Engineer: An arginine on a target strand stands out at this site, hydrogen-bonding to the backbone of the loop between the binder's first two helices. The target is the S1 motif domain-containing protein from candidate division MSBL1 archaeon SCGC-AAA385M02.

Target sequence: METIKKDTGRKNKELGVYANNLLSRKVHVPFQYVGQNLKQLLENQIKNRIEGKCSVEGFIKPNSTKILNYSSGLVEANNIIFEVVFECLVCCPVEGQKIKCNVKHLTQAGIRAETSDSPSPVVIYLSRDHHYNNTYFSTVKEDEEITVRVIGQRFELNDEQVSVIGEIVEPKSDKYKKPAGSKKPKLVIA

Starting 63-residue minibinder: DEEIRRLNIEAWDLLLEILKAPVPREIWDAAFDRVFGADYDRSEEELRERIRELREILREARQ

This is the structural model for those sequences.
């Protein structure tokens, strides 16, 4: 059962915080522009409307939109309305999701981080006060790669990034001499 | 010092509740800036005022 999905692990790694989505939108085209370049015109209109910012579904990765199909068109006044179906890459972090990111700014309030994507689909905030018992958190420096668990997210239409509030995930390294004090014993029922 | 830490944690907890509430962008931006802004709170009096403001935001959002 190894060949159904080619390179699923590599695909997940390459997508990072993005997921492939199938979306549709209505596009209004003035009647005089309907011609042999229609598919390209529709694709450009979709790209200009949604790429590089947040739609209702999440942040749409630039240059990820590919039109799959479009309707025959509905005449309305001086326009033709097309239902356009396309695929694209969408970032919409969910609670509990782990994100690898790079620290961009340290303040007394906490840490601001972004992914290595250009542009980053997210801006991630970690509260210093909510990490007061976490000695690893106090050692984090600018440009360091960290892993964050999503607590929640918020975005609105046309936002440049999804706002994420998260908590730091400690690495399993003994370099920081982090004690296993936070390790919870598991009760075994015999 | 211990009281100041407790107040900061309370402010953070209120912000997390507001995060999940249906508030307008302007209200969210204001609430966020109170917790993560350049004027990170230093005094107990300022912290209590911020907490009162965050509670009001949350109360209005839940109407």
């Amino acid at each position: 059962m190894e060949t159904i999905k080619k390179d699923t692990g590599r695909k997940n790694k390459e997508l990072g915080v993005y997921a492939n989505n199938l979306l549709s939108r209505k596009v209004h085209v003035p009647f005089q522009y309907v011609g042999q370049n229609l598919k390209q015109l529709l694709e450009n209109q979709i790209k200009n409307r949604i790429e590089g910012k947040c739609s209702v579904e999440g942040f749409i990765k630039p240059n990820s939109t590919k039109i799959l199909n479009y309707s025959s068109g509905l005449v309305e006044a001086n326009n033709i309305i097309f239902e356009v179906v396309f695929e694209c890459l969408v970032c919409c972090p969910v609670e509990g999701q782990k994100i690898k990111c790079n620290v961009k700014h340290l303040t007394q309030a906490g840490i601001r981080a972004e992914t290595s994507d250009s542009p980053s689909p997210v801006v991630i905030y970690l509260s210093r006060d909510h990490h007061y018992n976490n000695t690893y958190f106090s050692t984090v420096k600018e440009d360091e790669e960290i892993t964050v668990r999503v607590i929640g997210q918020r975005f609105e239409l046309n936002d440049e990034q999804v706002s994420v509030i998260g908590e730091i995930v400690e690495p399993k390294s003994d370099k920081y001499k982090k004690p296993a004090g936070s390790k919870k014993p598991k009760l075994v029922i015999a | 010092d211990e009281e100041i830490r407790r107040l900061n944690i309370e402010a953070w907890d209120l912000l997390l509740e507001i995060l999940k509430a249906p508030v307008p962008r302007e209200i969210w931006d204001a609430a966020f800036d109170r917790v993560f802004g350049a004027d990170y709170d230093r005094s107990e009096e300022e912290l209590r005022e911020r907490i009162r403001e965050l509670r009001e935001i949350l109360r209005e959002a839940r109407q």

Analyst: That is target Arg154. Every structure and binding verdict here comes from prediction, not measurement. Initially, binder Leu16, Leu19 and Trp28 gather around target Ile165, while binder Phe32 and Phe36 rest against target Tyr125.

Engineer: What do R5S and L19K do in helix 1?

Analyst: They are computed to be strongly unfavorable. Binder Arg5 lies against target Tyr132, and binder Leu19 against target Gly152, Arg154 and Ile165; the variant has no reliable pose. Lysine may be unwelcome beside a positive arginine, though either replacement could be responsible.

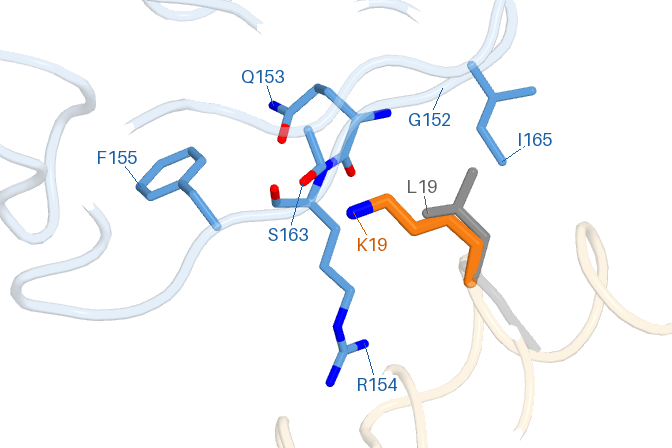
L19K is overlaid on the earlier pose near target Gly152, Arg154 and Ile165, with the old side chain gray, the new one orange and target residues blue. Each close-up shows one of several predicted models, with close polar atoms joined by dashes; a bond that most other predictions lack is treated as absent in the text.

Engineer: How about N8T, A21V and F36L?

Analyst: The calculation heavily disfavors them and cannot place the binder confidently. Originally, binder Asn8 meets target Asp129, and binder Ala21 makes a backbone hydrogen bond with target Arg154. Losing the binder's Phe36 ring may also weaken packing against target Ala109 and Tyr125 through Ser127.

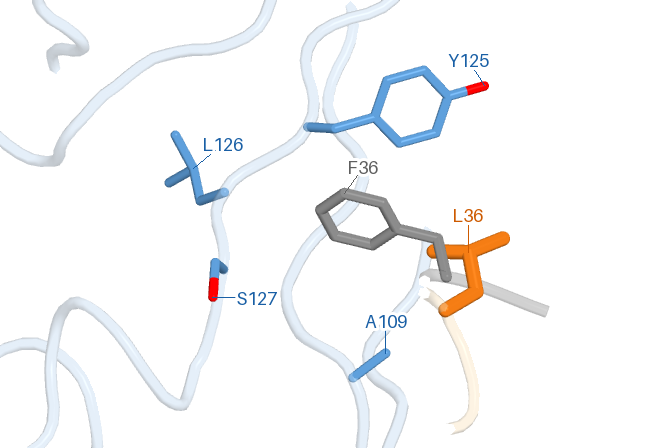
F36L is overlaid on the earlier pose beside target Ala109, Tyr125, Leu126 and Ser127.

Engineer: And N8F, L19I and F32V?

Analyst: The modelled interaction gets much stronger, making this the current lead. Binder Phe8 keeps target Asp129 and adds Ala109. Binder Ile19 adds target Gln153 and Val164, suggesting its branching suits these strands, while the smaller Val32 still reaches target Tyr125. Binder Trp12 leaves target Ile165 and gains a hydrogen bond to the Ala109 backbone. All three replacements carry forward and share the credit.

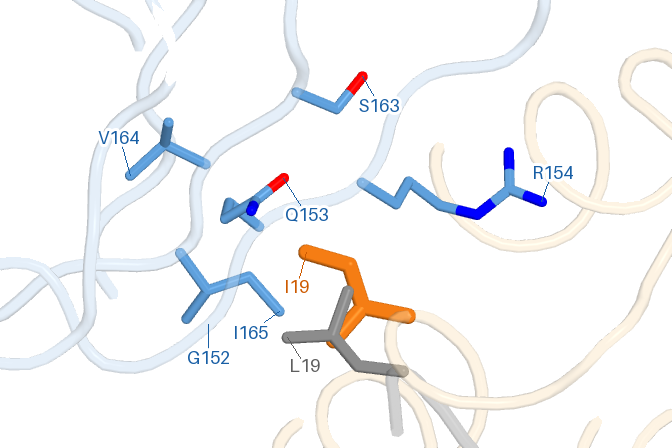
L19I is shown among target Gly152, Gln153, Arg154, Val164 and Ile165.

Engineer: What follows from L15I and V23E?

Analyst: They are expected to hurt badly, and no dependable pose emerges. In the current lead, binder Leu15 touches target Ile165, and the backbone of binder Val23 bonds to target Arg154. Glutamate might seem a natural partner for arginine, but that backbone bond needs no charged side chain.

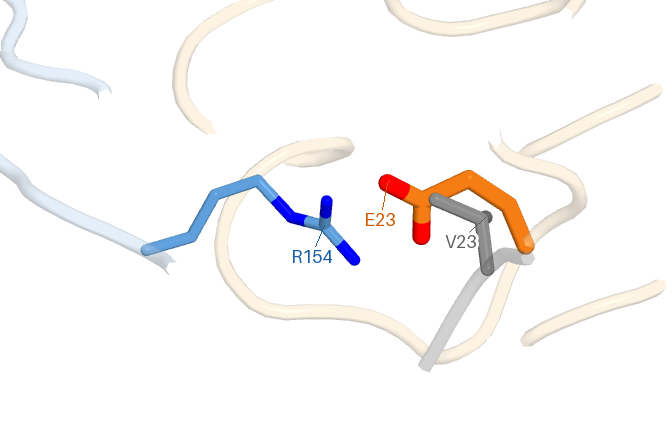
V23E is overlaid on the earlier pose beside target Arg154.

Engineer: What about V23W with W28D?

Analyst: This step is predicted to be severely damaging, leaving the placement uncertain. Binder Trp28, in helix 2, lies against target Arg154 and hydrogen-bonds to target Ser163. Aspartate probably cannot replace that broad surface, and a bulky tryptophan could disturb the binder's loop.

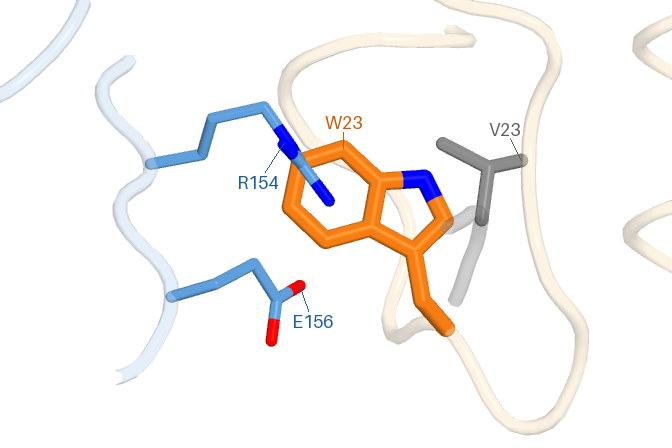
V23W is overlaid on the earlier pose near target Arg154 and Glu156.

Engineer: How do I18G, I19L and Y40M fare?

Analyst: The modelled interaction gets much weaker. With leucine, binder position 19 loses target Val164, and helix 1 also sheds contacts with target Ala109, Ile151 and Ile165. Binder Gly18 only grazes target Arg154, as isoleucine does, but may loosen the helix. Binder Met40 brushes target Gln108, whereas the tyrosine has no steady partner.

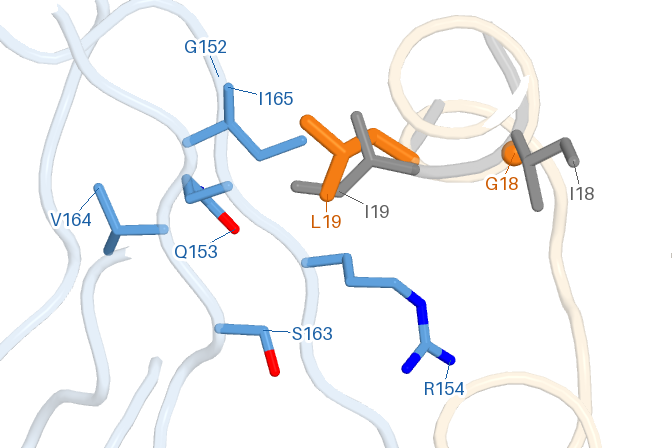
I19L and I18G are shown with target Gln153, Arg154, Val164 and Ile165.

Engineer: Suppose the replacements are F8N, I19F and P22G?

Analyst: They are strongly disfavored by the calculation, with no trustworthy pose. The binder gives up the Phe8 ring that meets target Ala109, and a ring at 19 may fit the strands poorly. Binder Pro22 has no lasting target contact, but glycine could slacken its loop.

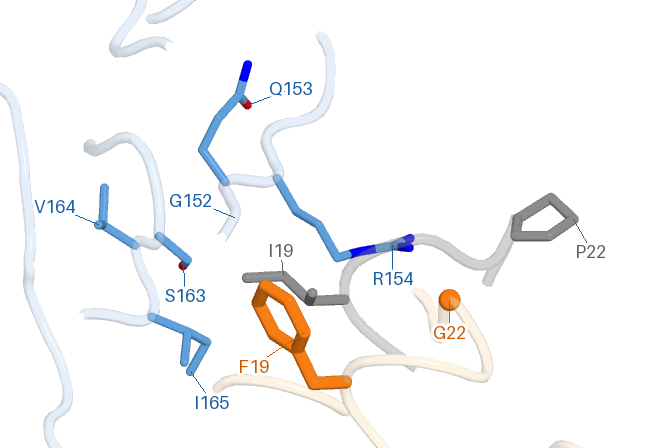
I19F and P22G are shown with target Gly152, Arg154 and Ile165.

Engineer: What happens with D13S and V32F?

Analyst: The pair is computed to be very unfavorable, and its contacts are uncertain. Serine may not preserve the hydrogen bond from binder Asp13 to target His130. Phenylalanine at binder position 32 meets target Tyr125 in the starting design, so its size alone is an incomplete explanation.

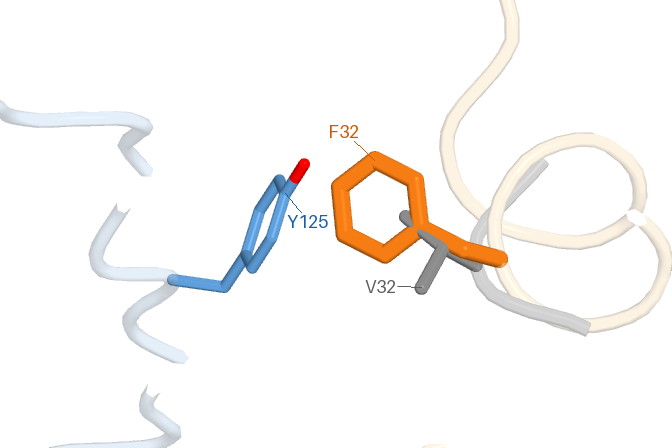
V32F is overlaid on the earlier pose beside target Tyr125.

Engineer: And K20E with A38I?

Analyst: They are expected to hurt considerably. Binder Lys20, in helix 1, forms a salt bridge with target Glu95, while glutamate there finds no stable partner. Binder position 38 has no steady contact either way, so the charge reversal is the likelier cause, though it is not isolated.

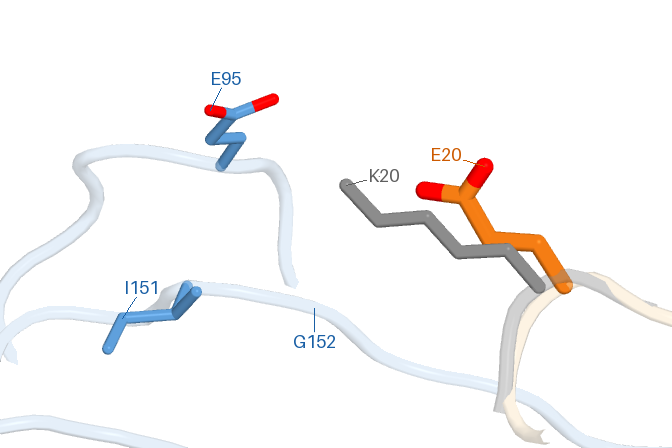
K20E is shown with target Glu95, Ile151 and Gly152.

Engineer: Where do R5F, R25E and W28M take the design?

Analyst: To a far weaker modelled interaction, without a convincing pose. Binder Arg5 lies against target Asp129 and Tyr132, and binder Arg25 forms a salt bridge with target Asp159. Removing one positive charge and reversing another plausibly suits those acids poorly, and methionine lacks the ring NH that tryptophan can offer target Ser163.

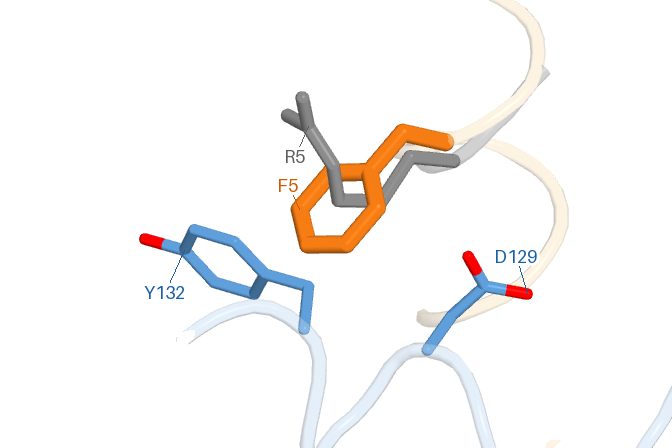
R5F is overlaid on the earlier pose near target Asp129 and Tyr132.

Engineer: What of F8N and A21D?

Analyst: They are computed to be unfavorable, by a plain rather than large margin. Binder Asn8 gains a hydrogen bond to target Asp129, but both it and binder Trp12 lose target Ala109, which may outweigh the gain. Binder position 21 only skims target Arg154, before and after.

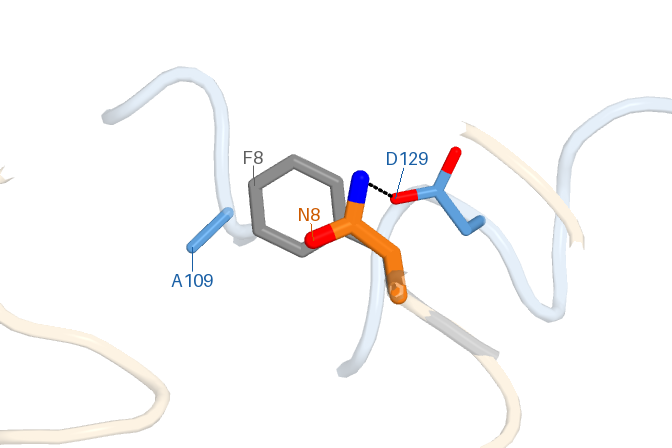
F8N is shown beside target Ala109 and Asp129.

Engineer: How does D13E with F36L compare?

Analyst: It is predicted to be highly damaging, and the binder's position becomes unclear. In the current lead, binder Phe36 on helix 2 nestles among target His105, Thr107, Gly110, Ile111, Arg112 and Tyr125. Leucine may underfill that site, while the longer glutamate may misalign the bond to target His130.

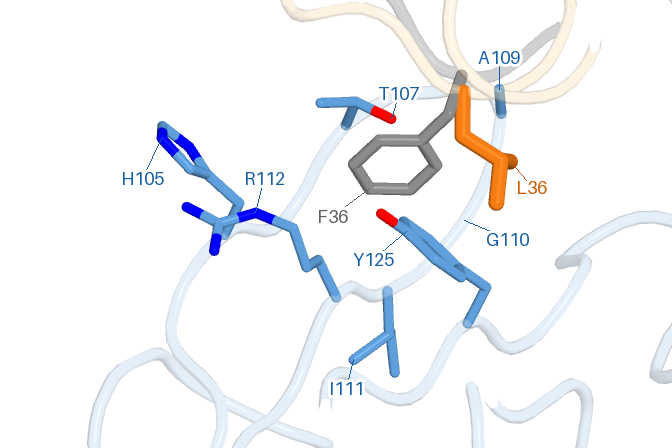
F36L is shown among target His105, Thr107, Arg112 and Tyr125.

Engineer: And I19Y, F36W and R42P?

Analyst: The calculation sharply disfavors this step and yields no reliable arrangement. Larger rings could crowd the sites that hold binder Ile19 and Phe36. Proline also removes the salt bridge from binder loop residue Arg42 to target Asp129. These effects cannot be separated.

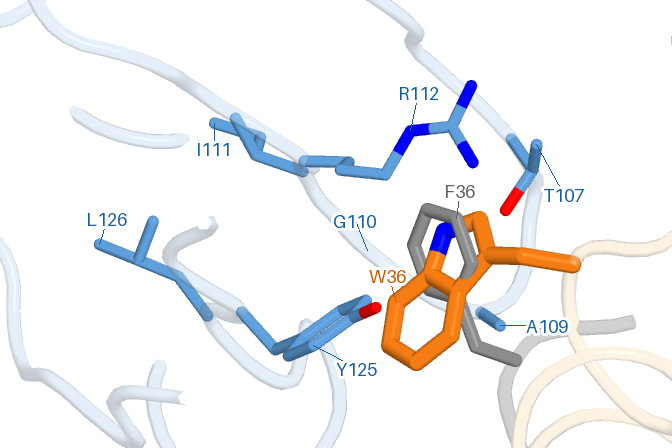
F36W is shown among target Thr107, Gly110, Arg112 and Tyr125.

Engineer: What comes of L16F, W28F and V35S?

Analyst: They are expected to hurt greatly, with no credible pose. Phenylalanine may crowd target Ile151 and Ile165 where binder Leu16 fits, and it cannot reproduce the hydrogen-bonding ring of binder Trp28. Binder Val35 has only a glancing contact with target Ala109 to lose.

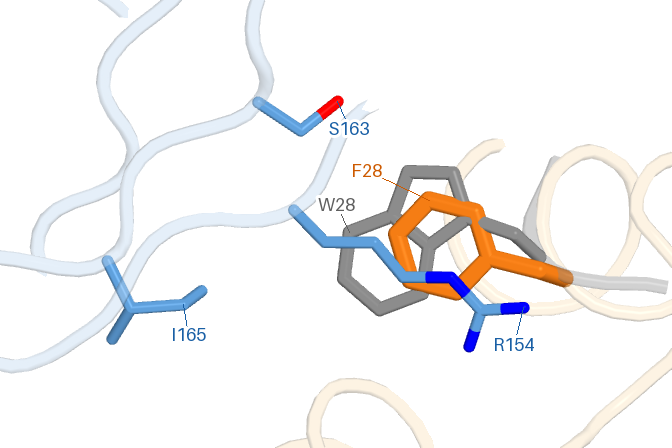
W28F is shown beside target Arg154, Ser163 and Ile165.

Engineer: What about F8R and R42E?

Analyst: They are predicted to be advantageous, and both enter the current lead. Binder Arg8 only brushes target Asp129, giving up the ring's packing, and binder Glu42 loses target Gln108 and the Asp129 salt bridge. Those losses do not explain the gain. It may be indirect: binder Trp12 adds a hydrogen bond to target Ser127 and contact with Asp129, while binder Tyr40 settles against target Ala109.

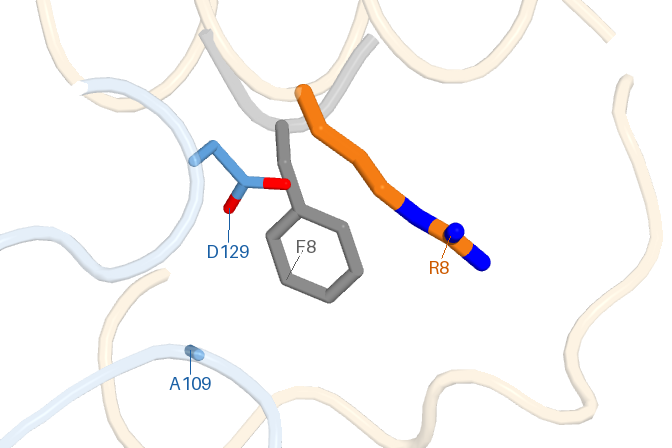
F8R is shown beside target Ala109 and Asp129.

Engineer: Which design is best overall?

Analyst: This one, carrying N8R, L19I, F32V and R42E relative to the start. Its modelled interaction is much stronger than the original's, and its predicted interface is confident.

Final sequence: DEEIRRLRIEAWDLLLEIIKAPVPREIWDAAVDRVFGADYDESEEELRERIRELREILREARQ

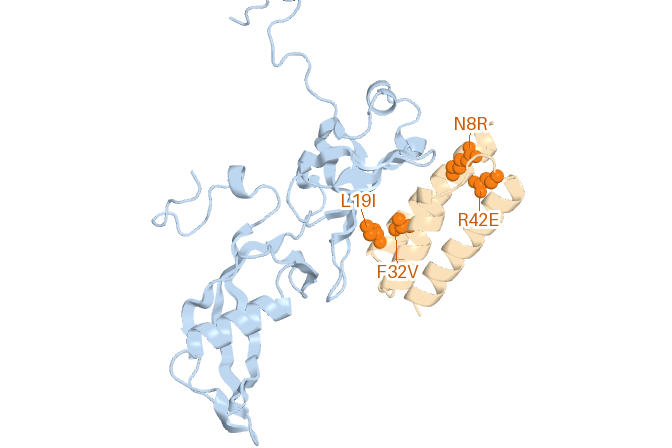
The final complex shows the target in pale blue and the binder in pale orange, with side chains that differ from the start as orange spheres.

Engineer: What does this target want from a binder?

Analyst: The predictions favor aliphatic binder residues Leu15, Leu16 and Ile19 around target Ile165, and a compact Val32 against target Tyr125. They favor aromatic anchors too: binder Trp12 by target Ala109 and Ser127, Trp28 by target Arg154 and Ser163, Phe36 by target His105 and Tyr125, and Tyr40 by target Gln108. Around these, binder Asp13, Lys20 and Arg25 pair with target His130, Glu95 and Asp159, respectively, and the binder's Val23 backbone holds target Arg154.

Because every step combines replacements, single-position preferences remain inferences. With that caution, the predictions favor avoiding lysine or rings at binder position 19, substitutes for Trp28 or Phe36, bulky or acidic residues at 23, and charge reversals at 20 and 25.